Side-chain replacements in a nanobody against an XRE-family transcriptional regulator

The target was a Xanthomonadaceae transcriptional regulator with an XRE-family helix-turn-helix domain, possibly represented only in part: MEDMAARIRIARLRAEMTQSQLAGRIGVTRSAVANWEISTRPKPNVANLVSIAIETNVSFEWLALGRGDIELKV

The starting binder was a nanobody: QVQLAETGGGLVQPGGARTLSCAASESIVRRYAWGWYRQAPGKPRELVAEITASGRTNYGDSLKGRFTISRDNAANTVNLQMNNLAPEDTALYYCNALGYSRRRVYDYWGQGTQVTVSS

Predicted starting complex, target first:
């Protein structure tokens, strides 16, 4: 079963980033990114989720809700 | 459905080495990244190593180059070489395969293999 943690990890890996690189890009700790990628751990807040979508170039709707296509068309 | 099977766990003495292997039950034709995770009792699960479809590898910070992930496409397996093992490496080690298509995420996990480093 897919969930937001898996979607965050896919977004990061598609962007060819390590957890440290993504964390540096959005101004959080590597541990925060690592936790976001584990289903039983806390989820990112909306601001961080927006930053993830921007830095990894994926649809916010897909990242946040699992709806629509992964890739930005525009 | 893809099934993942880990092998290679067991009891090892401190300073020892161990290779874990993860085999997929069928050829994985979609874009996948492989990962090894571990979980010690009472601790959160953590990423140990990952290797992308393009071959890029990433490791957990606490592992300091002692662990090496590699992929054998011909055998449809992913391996984790662990060196200089210490009691704090004692954990259940899980293989993970993660892929996606247009909208779907494919997230497969093995049952885990126990590695125990004697104290």
């Amino acid at each position: 079963m897919e969930d937001m943690a898996a979607r965050i990890r896919i977004a990061r890996l598609r962007a060819e980033m390590t957890q440290s690189q993504l964390a540096g890009r959005i101004g959080v700790t590597r541990s925060a990114v690592a936790n976001w990628e584990i289903s039983t751990r806390p989820k990112p807040n909306v601001a961080n989720l927006v930053s993830i979508a921007i830095e990894t170039n994926v649809s916010f709707e897909w990242l946040a809700l699992g709806r629509g296509d992964i890739e930005l068309k525009v | 459905q893809v099934q993942l099977a880990e092998t290679g766990g067991g009891l090892v003495q401190p300073g020892g080495a161990r290779t874990l292997s993860c085999a997929a039950s069928e050829s994985i034709v979609r874009r996948y990244a492989w990962g090894w995770y571990r979980q010690a009792p009472g601790k959160p699960r953590e990423l140990v190593a990952e290797i992308t479809a393009s071959g890029r590898t990433n490791y957990g910070d606490s592992l300091k180059g002692r662990f090496t992930i590699s992929r054998d496409n011909a055998a449809n397996t992913v391996n984790l070489q662990m060196n200089n093992l210490a009691p704090e490496d004692t954990a259940l080690y899980y293989c993970n395969a993660l892929g996606y298509s247009r909208r779907r995420v494919y997230d497969y996990w093995g049952q885990g293999t126990q590695v125990t480093v004697s104290s």

The site combined a helical stretch of the target, bearing Arg9, Ile10, Arg12, Leu13 and Arg14, with loops containing Glu16 to Thr18 and Asp69 to Glu71. Numbering is sequential along each chain and follows no antibody scheme. All structures and changes in binding were computed, not measured.

Trial 1. The binder's CDR3 received Leu98→Glu and Tyr100→Trp. The leucine had rested against target Arg9 and Ile10, and the tyrosine against target Ile10, Arg14 and Ile70. In the prediction, the pair seemed to hurt binding greatly, so the starting design remained the current lead. No reliable pose emerged, leaving no contacts to explain the loss.

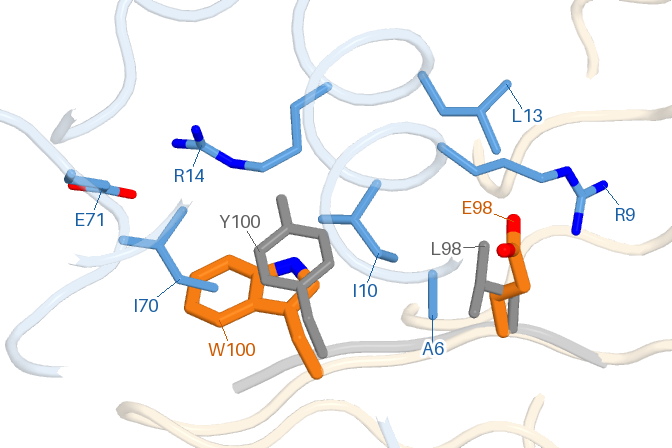
Leu98→Glu and Tyr100→Trp are overlaid on the earlier pose near target Arg9, Ile10 and Arg14, with old side chains gray, new ones orange and target residues blue. The close-ups each come from a single predicted structure, whose polar contacts are dashed; the text counts only contacts that most of the models share.

Trial 2. Ser54→Arg replaced a CDR2 residue that grazed target Glu16, while Arg103→Ile replaced a CDR3 residue that touched target Gly68 and formed a salt bridge with Asp69. Predicted affinity held, and neither replacement was kept. Arg54 paired with target Glu16, but Ile103 found no stable partner, and binder Arg102 lost its backbone hydrogen bond to target Ile70. Gains and losses may have cancelled.

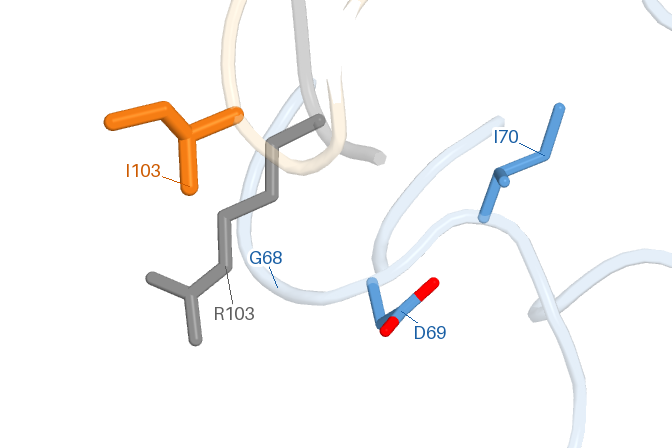
Arg103→Ile is shown beside target Gly68, Asp69 and Ile70.

Trial 3. Asn58→His and Tyr59→Gln changed CDR2, where the asparagine lay against target Thr18 and the tyrosine made no lasting contact. Once they were introduced, the nanobody became a tighter binder in the model, and both were carried forward. His58 still touched Thr18, Gln59 stayed free, and binder Asp61 gained a hydrogen bond to target Ser20. The histidine ring may have fitted the threonine better, though neither replacement was tested alone.

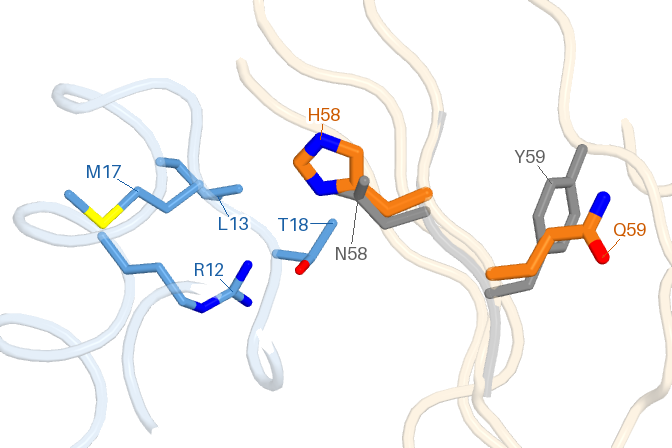
Asn58→His and Tyr59→Gln are shown with target Arg12, Leu13, Met17 and Thr18.

Trial 4. In CDR3, Asn96→Phe replaced a hydrogen-bond partner of target Arg9, and Arg104→Tyr a residue that brushed target Glu2. Afterward, the binder was predicted to hold on more loosely than the current lead, and the pair was dropped. Phe96 met target Leu13 and Tyr104 skimmed Ile70, but target Arg9 also lost its bonds to binder Tyr37 and Glu50. The new packing probably could not compensate for stripping polar partners from a charged group.

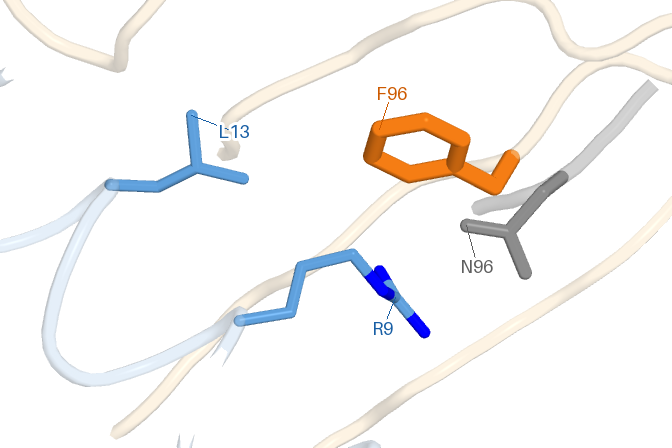
Asn96→Phe is shown near target Arg9 and Leu13.

Trial 5. Arg31→Lys altered a CDR1 residue with no persistent target contact. The binder ended up with about the same computed binding as before, and the current lead stood. Lysine made no steady contact either, as might be expected of a conservative exchange away from the interface.

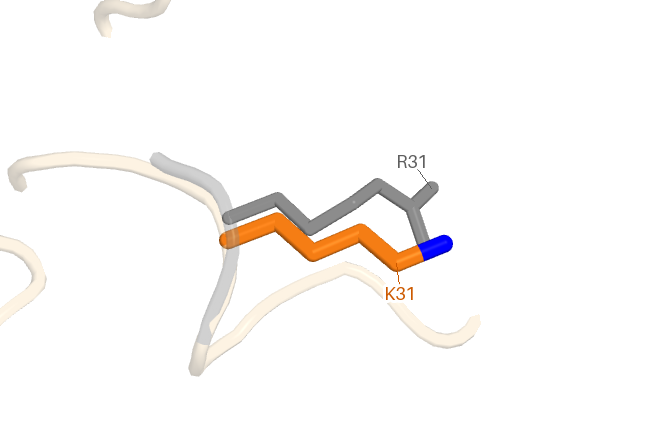
Arg31→Lys is shown with no target residue close enough to draw.

Trial 6. Glu50→Tyr in CDR2 was combined with Leu98→Phe. The glutamate had formed salt bridges with target Arg9 and Arg12, and the leucine had touched target Arg9 and Ile10. Against the current lead, the pair lost heavily on predicted binding and was discarded. The complex could not be modelled with confidence, so lost charge pairing and crowding by the rings remained only possibilities.

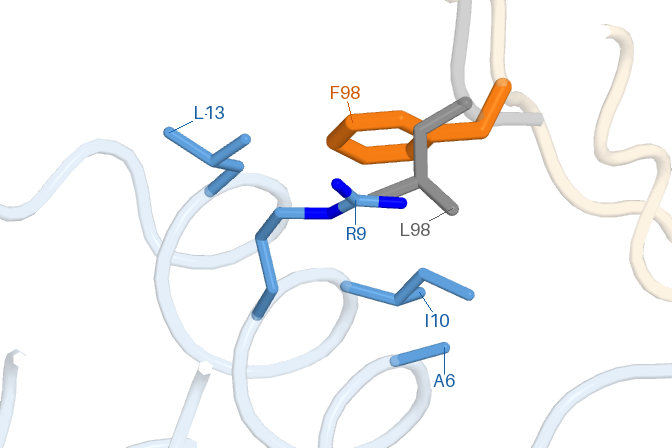
Leu98→Phe is shown with target Ala6, Arg9, Ile10 and Leu13.

Trial 7. Thr52→Phe enlarged a CDR2 residue that only just reached target Leu13 and Glu16. The replacement seemed to help modelled binding and joined the current lead. The ring lay across target Leu13, Glu16, Met17 and Thr18. The pose shifted: binder Ser54 and Arg56 gained hydrogen bonds to target Glu16, and binder Leu47 met target Gln19, while binder Tyr37 and Glu50 lost their bonds to target Arg9. Covering this patch with a broad nonpolar face apparently outweighed the losses.

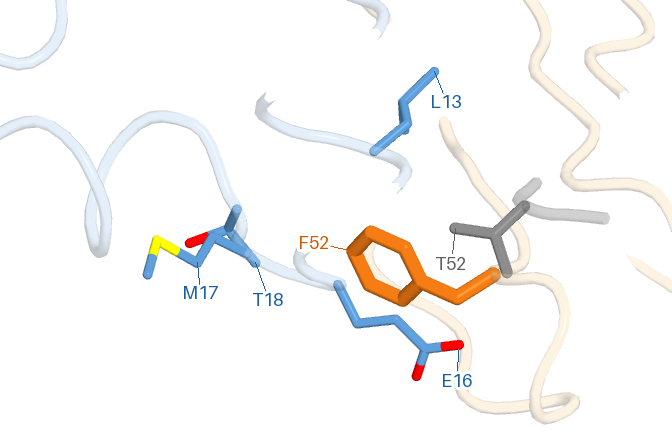
Thr52→Phe is shown with target Leu13, Glu16, Met17 and Thr18.

Trial 8. Arg102→Asp reversed the charge of a CDR3 residue that formed a salt bridge with target Asp69 and leaned on Glu71. As a result, predicted affinity decreased, and the arginine stayed. Asp102 had no lasting target contact, plausibly because this acidic loop repelled it.

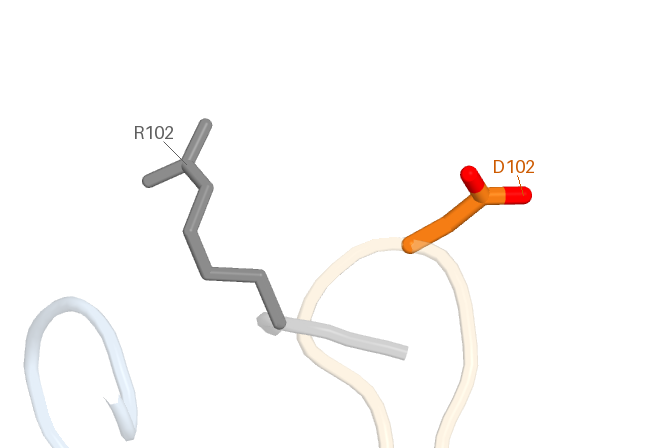
Arg102→Asp is shown with the old binder laid onto the new pose and no target residue near enough to draw.

Trial 9. Leu98→Ala and Tyr100→Phe trimmed two CDR3 side chains, the first touching target Ile10 and Leu13, the second target Arg14. With both in place, the nanobody became a tighter binder in the prediction and took over as the current lead. Ala98 made only glancing contacts, and Phe100 stayed against Arg14. Binder Ala33, Val105 and Asp107 gained packing against target Leu13, Trp62 and Ile10, respectively. Less bulk may have let these neighbors settle closer, but the credit belonged to the pair.

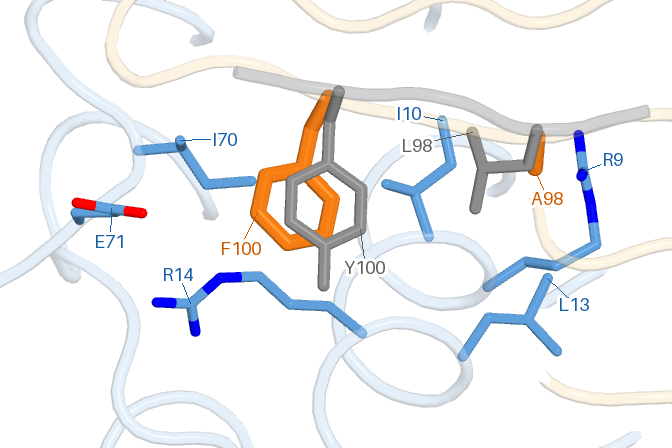
Leu98→Ala and Tyr100→Phe are shown near target Arg9, Ile10, Leu13 and Arg14.

Trial 10. Phe52→Ile and Phe100→Leu removed two binder rings, one covering target Leu13 and Glu16 to Thr18, the other touching target Arg14. After these replacements, the binder was expected to hold on far more loosely than the current lead, and both were rejected. Ile52 retained only target Glu16, while Leu100 moved to target Ile70. Reduced coverage at position 52 probably contributed, though its share was not isolated.

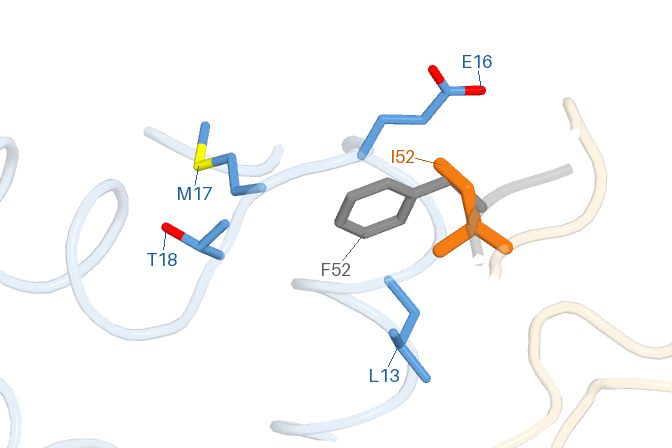
Phe52→Ile is shown with target Leu13, Glu16, Met17 and Thr18.

Trial 11. The binder's Arg30→Glu, at a CDR1 position without steady target contact, accompanied Phe52→Leu, at the ring spanning target Leu13 and Glu16 to Thr18. The design ended up binding worse in the model and was set aside. Glu30 stayed free, and Leu52 packed against target Glu16 alone. Like isoleucine, leucine seemed unable to match the reach of a flat ring.

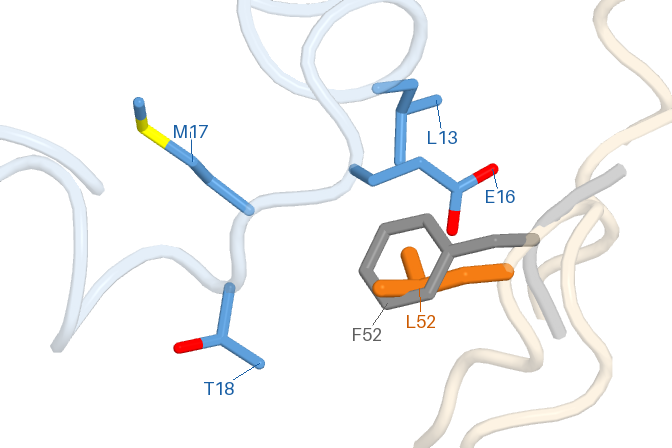
Phe52→Leu is shown with target Leu13, Glu16, Met17 and Thr18.

Trial 12. Ala53→Gly changed a CDR2 residue in faint contact with target Glu16, and Arg103→His one resting on target Asp69. Against the current lead, the pair likely tied on predicted binding and was not kept. The Gly53 backbone hydrogen-bonded to Glu16, and His103 to Asp69. Loss of the backbone bond between binder Arg102 and target Ile70 may have offset these gains.

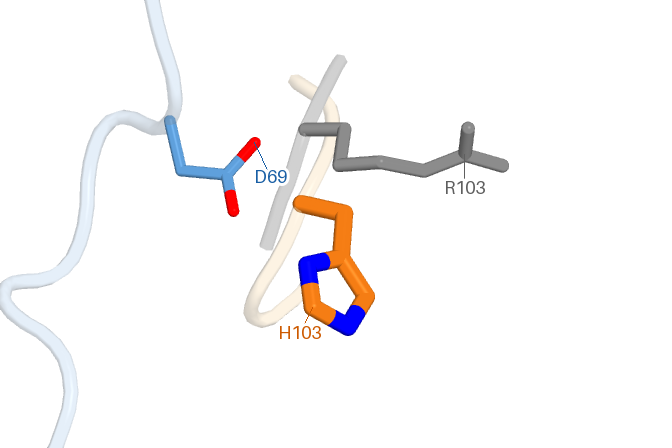
Arg103→His is shown beside target Asp69.

Trial 13. Phe100→Gly removed the binder side chain lying against target Arg14. This seemed not to matter for computed binding, and phenylalanine was retained. The glycine backbone hydrogen-bonded to Arg14, and binder Ser101 and Arg102 gained hydrogen bonds to target Glu71. A more flexible loop may have substituted polar contacts for ring packing.

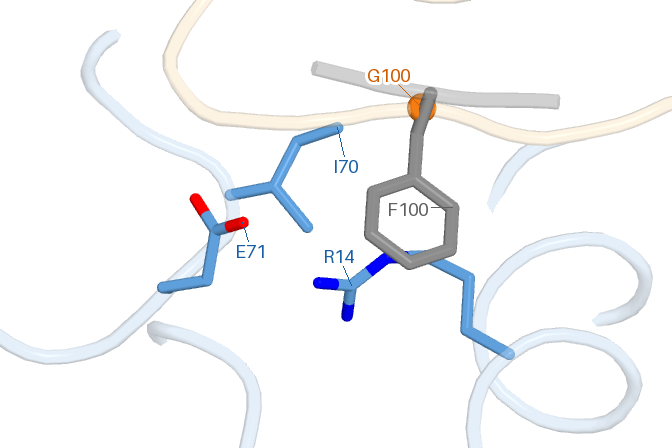
Phe100→Gly is shown with target Arg14, Ile70 and Glu71.

Trial 14. Asn96→Asp put a negative charge on a binder residue that hydrogen-bonded to target Arg9. Predicted affinity held steady, leaving the current lead unchanged. Asp96 formed a salt bridge with Arg9, but the positive binder Arg45 also came near that arginine, perhaps cancelling any benefit.

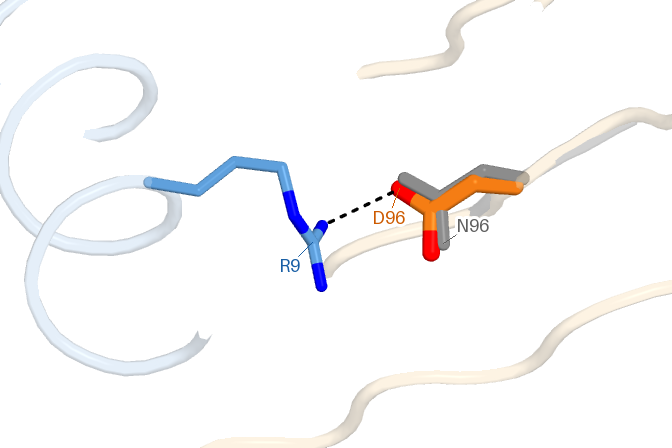
Asn96→Asp is shown beside target Arg9.

Trial 15. Phe52→Ile was paired with Arg102→Gln. The ring had covered target Leu13 and Glu16 to Thr18, while the arginine had touched target Glu71 and shared a backbone hydrogen bond with Ile70. Once both were introduced, the nanobody became a much weaker binder in the prediction, and neither was adopted. Ile52 again kept only Glu16, and Gln102 scarcely reached Glu71, suggesting that two parts of the interface had loosened together.

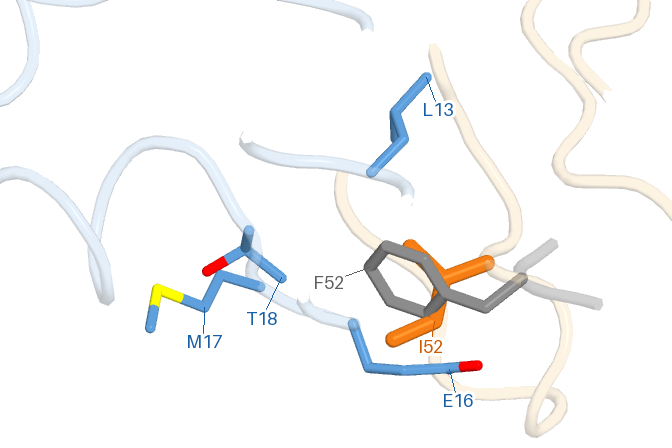
Phe52→Ile is shown near target Leu13, Glu16, Met17 and Thr18.

Trial 16. CDR3 received Arg102→Met and Asp107→Glu. The arginine had contacted target Ile70 and Glu71, and the aspartate had paired with target Arg9 and touched Ile10. Afterward, the modelled binder held on about as tightly as the current lead, which stayed. Met102 preserved packing against Glu71 and Glu107 the salt bridge to Arg9, which apparently sufficed although binder Asn96 lost its bond to that arginine.

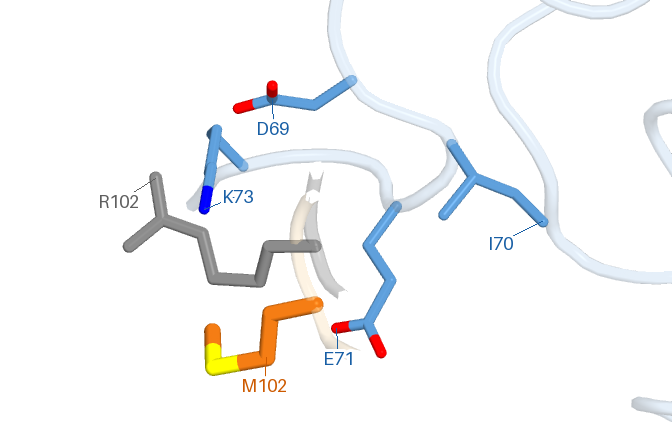
Arg102→Met is shown with target Asp69, Ile70, Glu71 and Lys73.

The best design came from trial 9 and carried Thr52→Phe, Asn58→His, Tyr59→Gln, Leu98→Ala and Tyr100→Phe. It had a confidently modelled interface and was predicted to bind far better than the start.

Its sequence was: QVQLAETGGGLVQPGGARTLSCAASESIVRRYAWGWYRQAPGKPRELVAEIFASGRTHQGDSLKGRFTISRDNAANTVNLQMNNLAPEDTALYYCNAAGFSRRRVYDYWGQGTQVTVSS

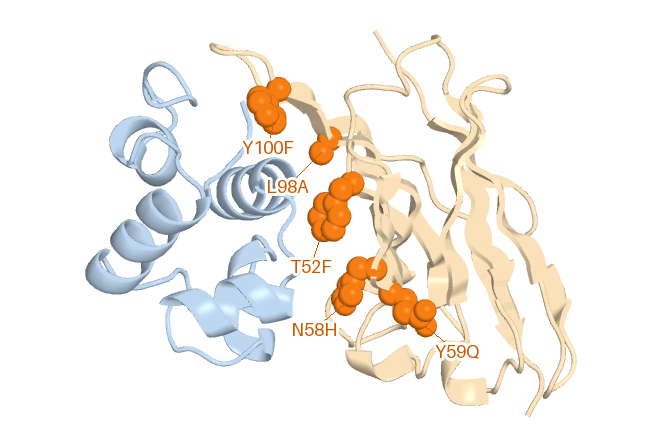
The final complex is shown with the target pale blue, the binder pale orange and side chains that differ from the start as orange spheres.

The predictions most clearly favored phenylalanine at binder position 52, spread over target Leu13 and Glu16 to Thr18 and flanked by binder Ser54, Arg56 and His58. They also favored a small residue at 98, at least alongside Phe100, whose ring was itself dispensable. In the best design, target Arg9 had polar partners in binder Asn96 and Asp107, and target Arg12 had binder Glu50. Binder position 102 appeared to suit a long side chain reaching target Glu71, with or without a positive charge. The predictions argued against aspartate at 102 and, on the evidence of paired replacements only, against isoleucine or leucine at 52, glutamate or phenylalanine at 98, and aromatic rings in place of the polar residues at 50 and 96.